# A helical minibinder against a signal peptide-containing protein

The starting design was a 93-residue minibinder, and its target was a signal peptide-containing protein. All structures and binding effects described here were computed, and none was measured.

Target sequence: MKFKLFFLSFLAFGCYADENVIDPEICNVMKKVSYTVMEARQQKVPSEDLQQIANSLEDPKAKQLYQDLINSAYSTKVFKTSFFKRKAIEDFQTAWYQECLSRKEK

Starting binder sequence: WDYYEFRILRRMFRRYKRKAKRIKKRLSERERIILALLVMLLALLRRLVAQRARNKTDGKSRSSHRIERVLVILMRRALREFEEFIERVQRKQ

The predicted pose of the binder on its target:
Amino acid sequence: MKFKLFFLSFLAFGCYADENVIDPEICNVMKKVSYTVMEARQQKVPSEDLQQIANSLEDPKAKQLYQDLINSAYSTKVFKTSFFKRKAIEDFQTAWYQECLSRKEK
Amino acid sequence: WDYYEFRILRRMFRRYKRKAKRIKKRLSERERIILALLVMLLALLRRLVAQRARNKTDGKSRSSHRIERVLVILMRRALREFEEFIERVQRKQ
């Protein structure tokens, strides 16, 4: 028995796509949301403003997901140039999109 | 297209939010997550418009038309996706 397989077994209950599908539509929208959250960080929007939007959500799973996005994005520094700002945004978007898709097994 | 386009988009967003609220009880968990993410996306885009205007208000321009235009395009795309989602859910019911 391996601890990694134990985590996967436990995550199957916490995974919204227990139908063996993280819906690609969820991941596509998540990609756009993650892009926009990091854009807000790079534009120096205070994290409190994003937290207020998150607090207005009624669905606890969406709220937690959004709070995780905010925390992760605001751990990234604000870059000085447009080139590095765009790179930070694209890298953040790609990481979250691929993580979302990786919960699916074809 | 600046303030006028933003007022039109804001009015459309309010209409779709009300429509989404009416069908919210009939949504699956998957659909609720998608709806919440789309609402968040639109709220974030509106907040970004305000921030970019603030970042450019140092007397440079009466309005930051080019930057606001890009954000208007992104908001229009997000609103279209929102509408398509709502229509799809209503067709299922």

The binder presented its second helix to a largely helical target surface. Binder residues I33, L37, M40, L41, L44 and L48 formed a nonpolar stripe, running from target I26 past V33 and Y66 to A40. Salt bridges surrounded it: binder K24, R30, R47 and R88 paired with target E58, D23/E25, D49 and E25, respectively, and binder E81 with target K32. All mutations below are in the binder.

## L37M/L48I/A78K

L37M/L48I/A78K is worth a look, because it was predicted to impair binding severely. Binder L37 had rested on target V29 and V33, and L48 on target E39, A40 and Q43, while A78 had no steady partner. The candidate could not be placed reliably on the target, so its new contacts were unknown and no single mutation could be blamed.

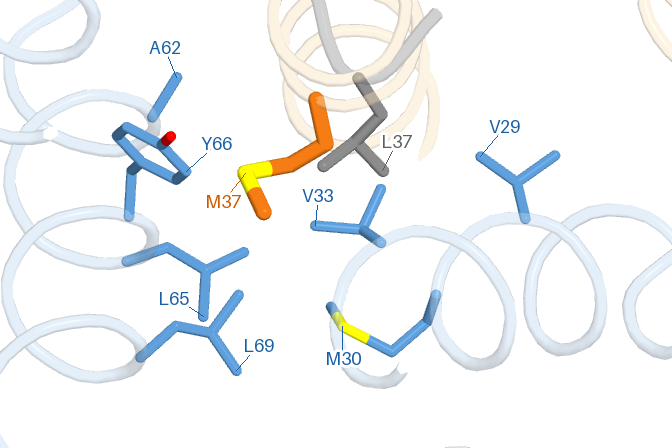
L37M near target V29, V33 and Y66, with the old side chain gray, the new one orange and target residues blue. These views use one predicted model apiece and draw its polar contacts as dashes; the text counts only contacts that most of the models share.

## I34A/L41I/L48F

For I34A/L41I/L48F, the predicted effect on binding was strongly unfavorable. Binder I34 had covered target E25 and I26, and L41 had lain against target K32 and V33. No dependable binding mode emerged. All three replacements were nonpolar, which suggests that the stripe needed particular shapes as well as hydrophobicity.

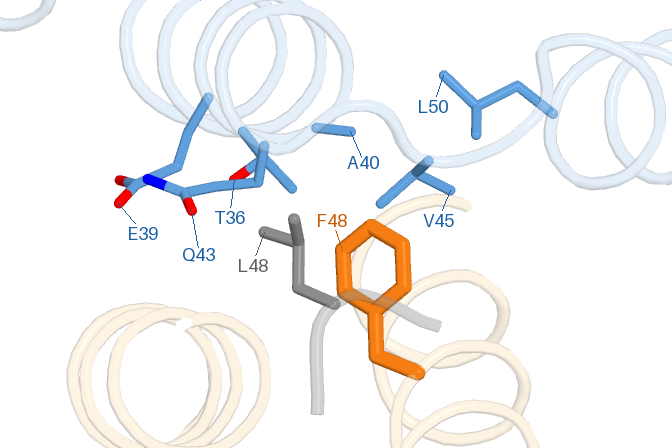
L48F beside target E39, A40, Q43 and V45.

## K24F/L41I/F85L

The binder bearing K24F/L41I/F85L was predicted to stick far worse than the starting design, and its placement was uncertain. Phenylalanine could not keep the salt bridge from binder K24 to target E58, and isoleucine moved the branch point at position 41 closer to the backbone. Either may have mattered more than losing binder F85, which had only grazed target E25.

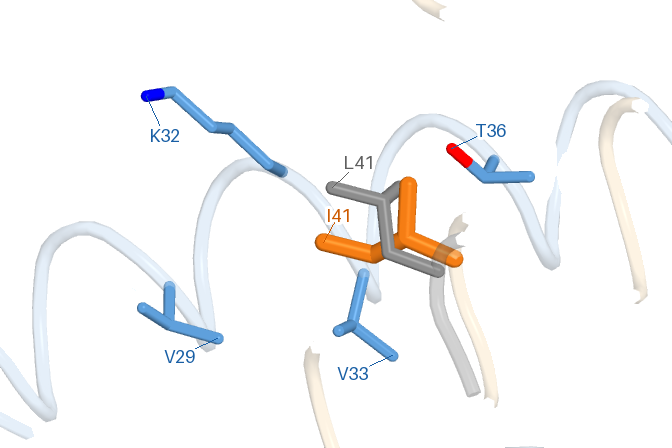
L41I among target V29, K32, V33 and T36.

## R47Q/L48M/E81F/R88Y

In the model, R47Q/L48M/E81F/R88Y rendered the binder much less sticky, leaving no trustworthy complex. It removed the charges behind three salt bridges, to target D49, K32 and E25, while also altering the end of the stripe. The combined loss of charge pairing was a plausible cause.

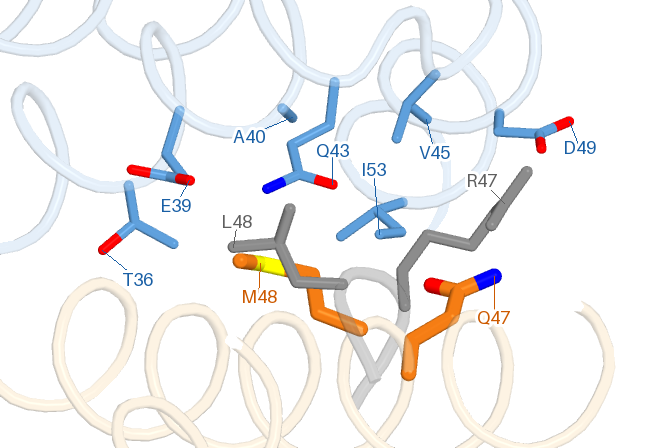
L48M and R47Q near target Q43, V45 and D49, with the candidate laid onto the earlier design's pose.

## I23V/I33F/I34L/Q51V

I23V/I33F/I34L/Q51V is worth a look, because it was predicted to improve binding. Where binder I33 had reached only target I26, F33 also met target K61, A62 and L65. Binder L34 retained target E25 and I26 and added V29. Binder V51 kept the contact with target V45, and V23 remained without a steady partner.

The broad phenyl ring probably bridged nonpolar surface that isoleucine could not span, although the mutations were not tested separately. Some contacts lapsed, including binder L37 with target V29 and binder R47 with target V45. All four mutations were carried forward as the best design so far.

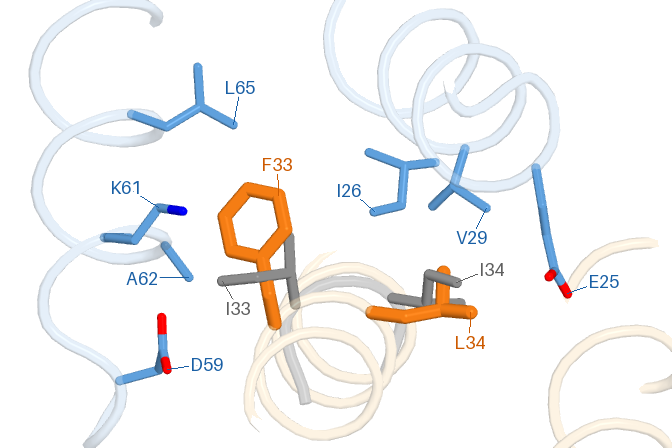
I33F and I34L with target I26, V29, K61, A62 and L65.

## R15E/R30K/L41N

The computed verdict on R15E/R30K/L41N was unfavorable. Binder N41 still touched target V33 and hydrogen-bonded to T36, but gave up the leucine's contact with target K32. Binder K30 preserved the salt bridges to target D23 and E25, and position 15 made no steady contact in either form. Elsewhere, binder F33 lost target L65, while binder L37 regained V29. A likely reading is that the hydrogen bond did not repay the cost of putting a polar amide in the stripe.

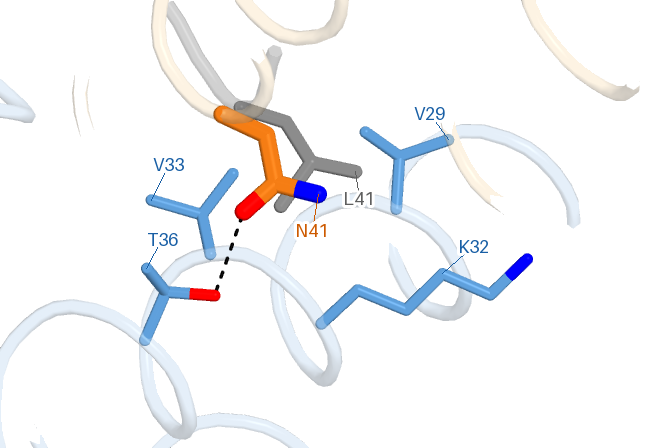
L41N next to target K32, V33 and T36.

## R30K/L37M/M40V/V89I

The binder bearing R30K/L37M/M40V/V89I was expected to stick about as well as the best design so far. Binder M37 settled against target V33, A62 and L65, where leucine had made only glancing contacts. Binder V40 held target L57 and Y66 but no longer reached A62. Binder K30 gained contact with target D23 and I26 yet bridged only to D23, and I89 found no steady partner. Gains and losses may have cancelled, and the candidate was not kept.

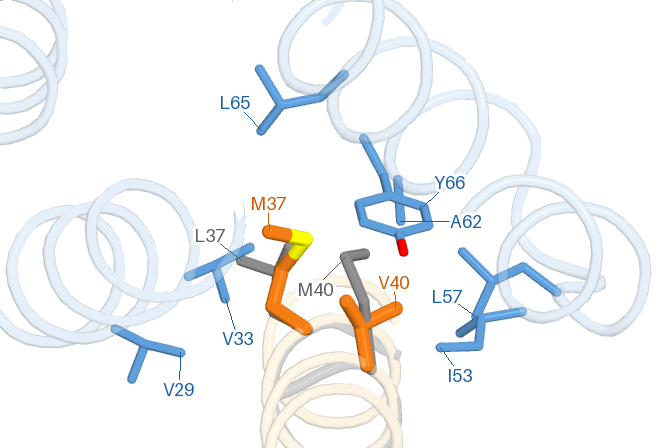
M40V and L37M facing target V33, L57, A62, L65 and Y66.

## R30K/M40V/L42V

R30K/M40V/L42V made the modelled binder stickier. Here binder K30 kept the salt bridges to both target D23 and E25 while also lying against D23 and I26. Lysine suits such a boundary, with a charged tip for the acids and a hydrocarbon stem for the isoleucine. Binder V40 again held target L57 and Y66 without A62, and position 42 had no steady contact before or after.

Binder L44, V51 and L74 lost contact with target V37, V45 and Y35, respectively, so the contacts did not fully explain the gain. Nor could R30K/M40V take sole credit, since that pair had also appeared in the preceding candidate. All three mutations joined the best design so far.

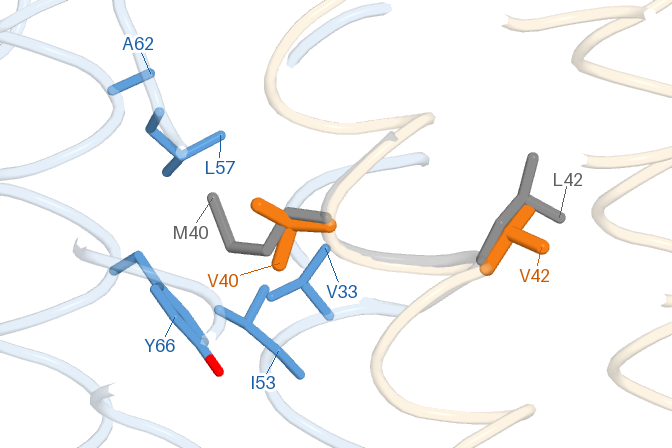
M40V and L42V, shown with target I53, L57, A62 and Y66.

## E29H/L41S/L45F/E81F

E29H/L41S/L45F/E81F is worth a look, because it was computed to weaken binding greatly. Binder E29 had touched target V21, while L41, L45 and E81 had together engaged target K32, V33 and T36. No reliable arrangement was found. Shrinking one leucine, enlarging the other and removing the salt bridge may have been too much for this one patch.

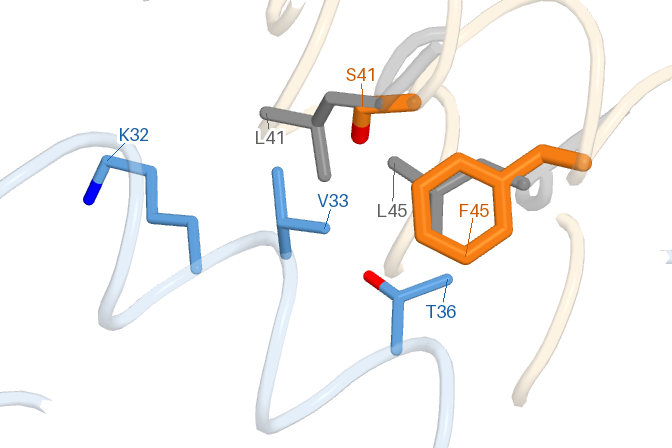
L41S and L45F opposite target K32, V33 and T36.

## K30D/F33Y/L48Y/I67V

For K30D/F33Y/L48Y/I67V, the prediction was sharply unfavorable, with no credible docked position. In the earlier arrangement, binder D30 would have faced the like charges of target D23 and E25. The tyrosines added hydroxyl groups to two nonpolar contacts, and binder I67 had merely brushed target E39 and Q43. Repulsion was a reasonable suspect, but an unproven one.

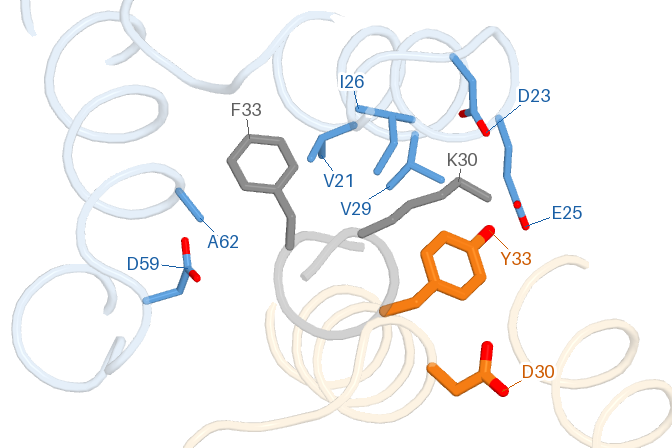
F33Y and K30D near target D23, E25, I26 and A62, with the candidate overlaid on the earlier design's pose.

## L38I/L44F/I67N/R88E

The binder bearing L38I/L44F/I67N/R88E was predicted to hold on far less well than the best design so far. Binder E88 placed a negative charge near target E25, replacing a salt bridge with likely repulsion. Binder F44 kept target L50, I53 and Y66 but traded T36 for V37. Binder I38 retained target V29, and N67 only skimmed target Q43. New contacts from binder L37 to target Y66, including a backbone hydrogen bond, evidently did not compensate.

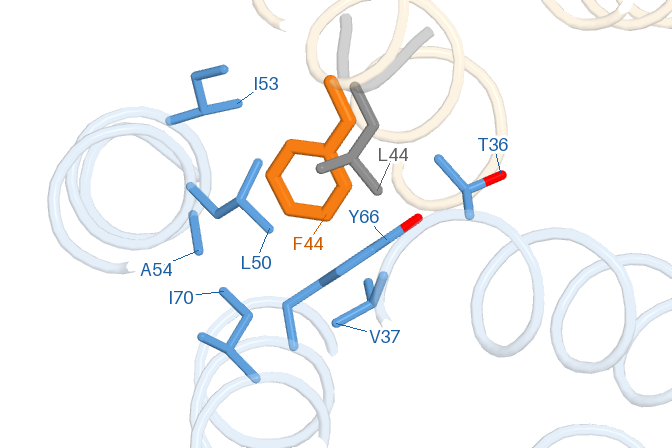
L44F surrounded by target V37, L50, I53 and Y66.

## K30F/L38D/R52Y/I67N

K30F/L38D/R52Y/I67N left the binder much less sticky in the prediction. Binder F30 covered target D23 and I26 as lysine had, but could form neither salt bridge. Binder D38 scarcely reached target V29, which leucine had covered, and N67 had no steady contact. Binder Y52 hydrogen-bonded to target E39 as well as the earlier partner Q43, and lay against both. The losses at positions 30 and 38 probably outweighed this gain.

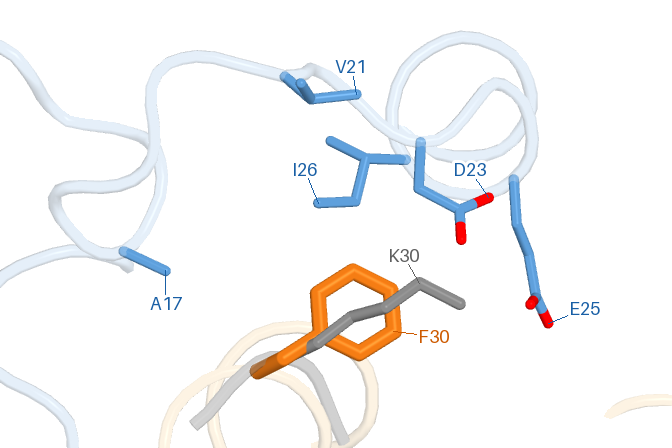
K30F alongside target D23, E25 and I26.

## F33W/A36S/R88V

F33W/A36S/R88V is worth a look, because it was expected to impair binding substantially. Binder W33 retained target I26, A62 and L65 but lost K61. Binder S36 lost the alanine's faint contacts, and V88 gave up the salt bridge to target E25. The binder also shifted, parting its K24 from target E58, K30 from I26 and L44 from Y66. Tryptophan may have been too large, though the missing arginine could also have contributed.

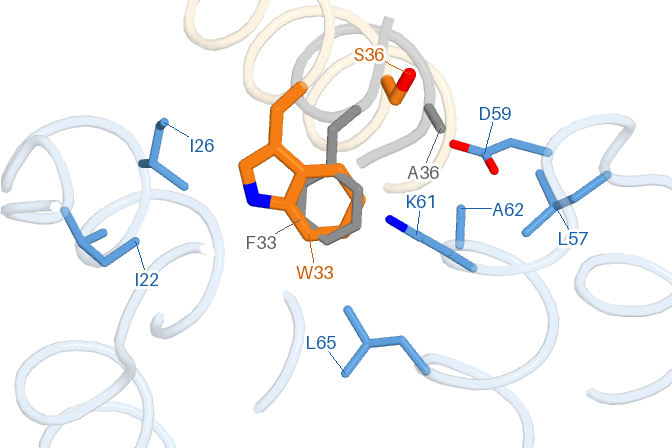
F33W and A36S near target I26, K61, A62 and L65.

## K30I/L41F/L48R

The modelled effect of K30I/L41F/L48R was heavily unfavorable, and the complex was too uncertain to interpret. The mutations removed the charge facing target D23 and E25, added bulk opposite target V33, and introduced a charge where leucine had met target E39, A40 and V45. Any of these could have upset the fit.

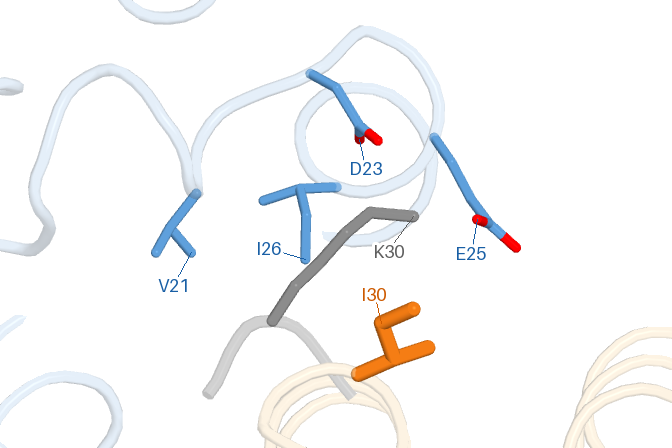
K30I by target D23, E25 and I26, with the candidate superposed on the earlier design's pose.

## L41N/L48D/R52P

The binder bearing L41N/L48D/R52P was computed to stick far worse than the best design so far, with no convincing placement. Two stripe leucines became polar, one of them acidic beside target E39. Proline could not reproduce the hydrogen bond from binder R52 to target Q43 and may have distorted the helix. L41N had earlier been compatible with a defined complex, so it was probably not the whole cause.

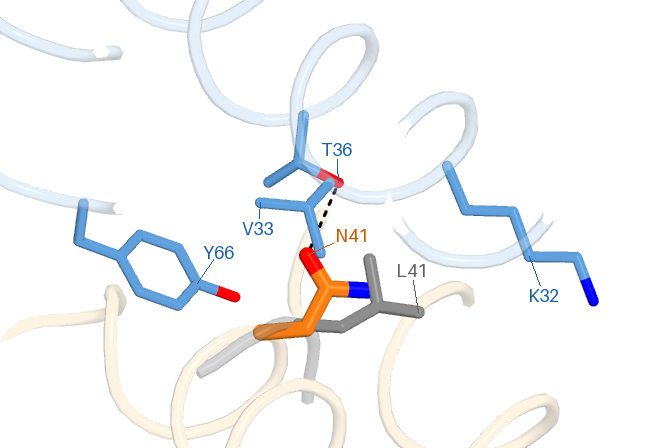
L41N with target K32, V33, T36 and Y66.

## L34K/L37N/L38M/L44M

L34K/L37N/L38M/L44M greatly reduced the predicted stickiness. Binder K34 bridged to target D23 and E25 but lost V29, while the bridges from binder K30 to target D23 and from binder R88 to target E25 disappeared. The new lysine thus seemed to compete for acids that already had partners. Binder N37 left target M30 for V29 and Y66, hydrogen-bonding to the latter, and M38 made only faint contact with V29. Binder M44 lost target Y66 but gained V37 and I70. Polar groups in the stripe may again have been costly.

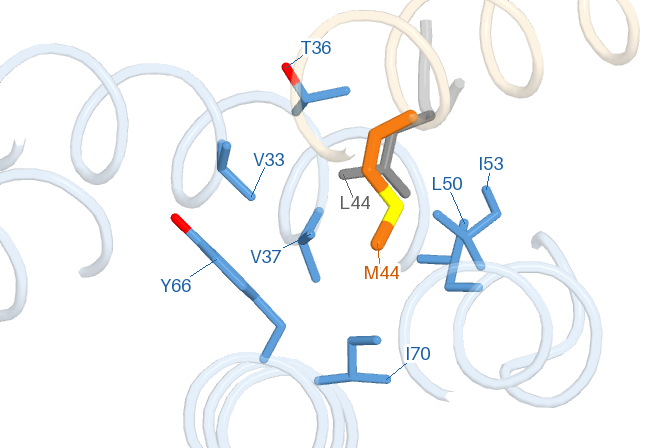
L44M amid target T36, V37, L50, I53 and I70.

## R47M/L74G/E81D

R47M/L74G/E81D is worth a look, because it was predicted to weaken binding by a wide margin. Binder M47 lay against target V45, D49 and L50 but lacked the salt bridge to D49. Binder D81 kept its charge yet lost target K32, presumably because aspartate was too short. Binder G74 lost a slight contact with target Y35 and may have loosened the third helix. Binder L45 also parted from target T36, and R52 from Q43, although L48 gained T36.

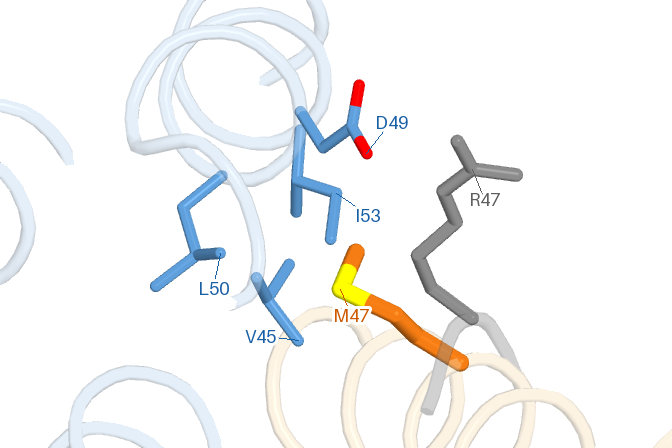
R47M near target V45, D49, L50 and I53.

## What the target wants from a binder

The best design overall carried I23V/R30K/I33F/I34L/M40V/L42V/Q51V. It was predicted to bind far better than the starting design, with a confidently modelled interface.

Final binder sequence: WDYYEFRILRRMFRRYKRKAKRVKKRLSEKERFLLALLVVLVALLRRLVAVRARNKTDGKSRSSHRIERVLVILMRRALREFEEFIERVQRKQ

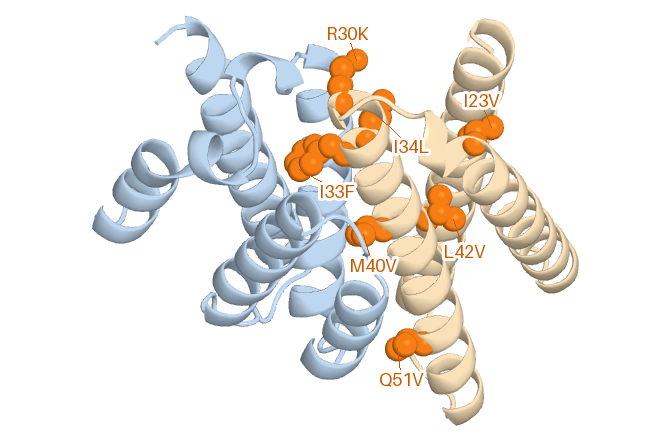
The final complex, with the target pale blue, the binder pale orange and side chains that differ from the start as orange spheres.

The predictions favored a nonpolar stripe along the binder's second helix: phenylalanine at 33 spanning target I26, A62 and L65, leucines at 34 and 38 over target V29, and a modest nonpolar side chain at 40 against target L57 and Y66. They also favored keeping binder L41 on target V33, L44 among target L50, I53 and Y66, and L48 by target A40 and V45. Every candidate that altered one of these three leucines was predicted to bind less well, though always alongside other mutations.

Around the stripe, the predictions favored long, complementary charges: binder K30 for target D23 and E25, R88 for E25, K24 for E58, R47 for D49 and E81 for K32. They argued against acids facing the target's acids, polar residues within the stripe, a ring larger than phenylalanine at 33, and trading salt bridges for extra nonpolar contact.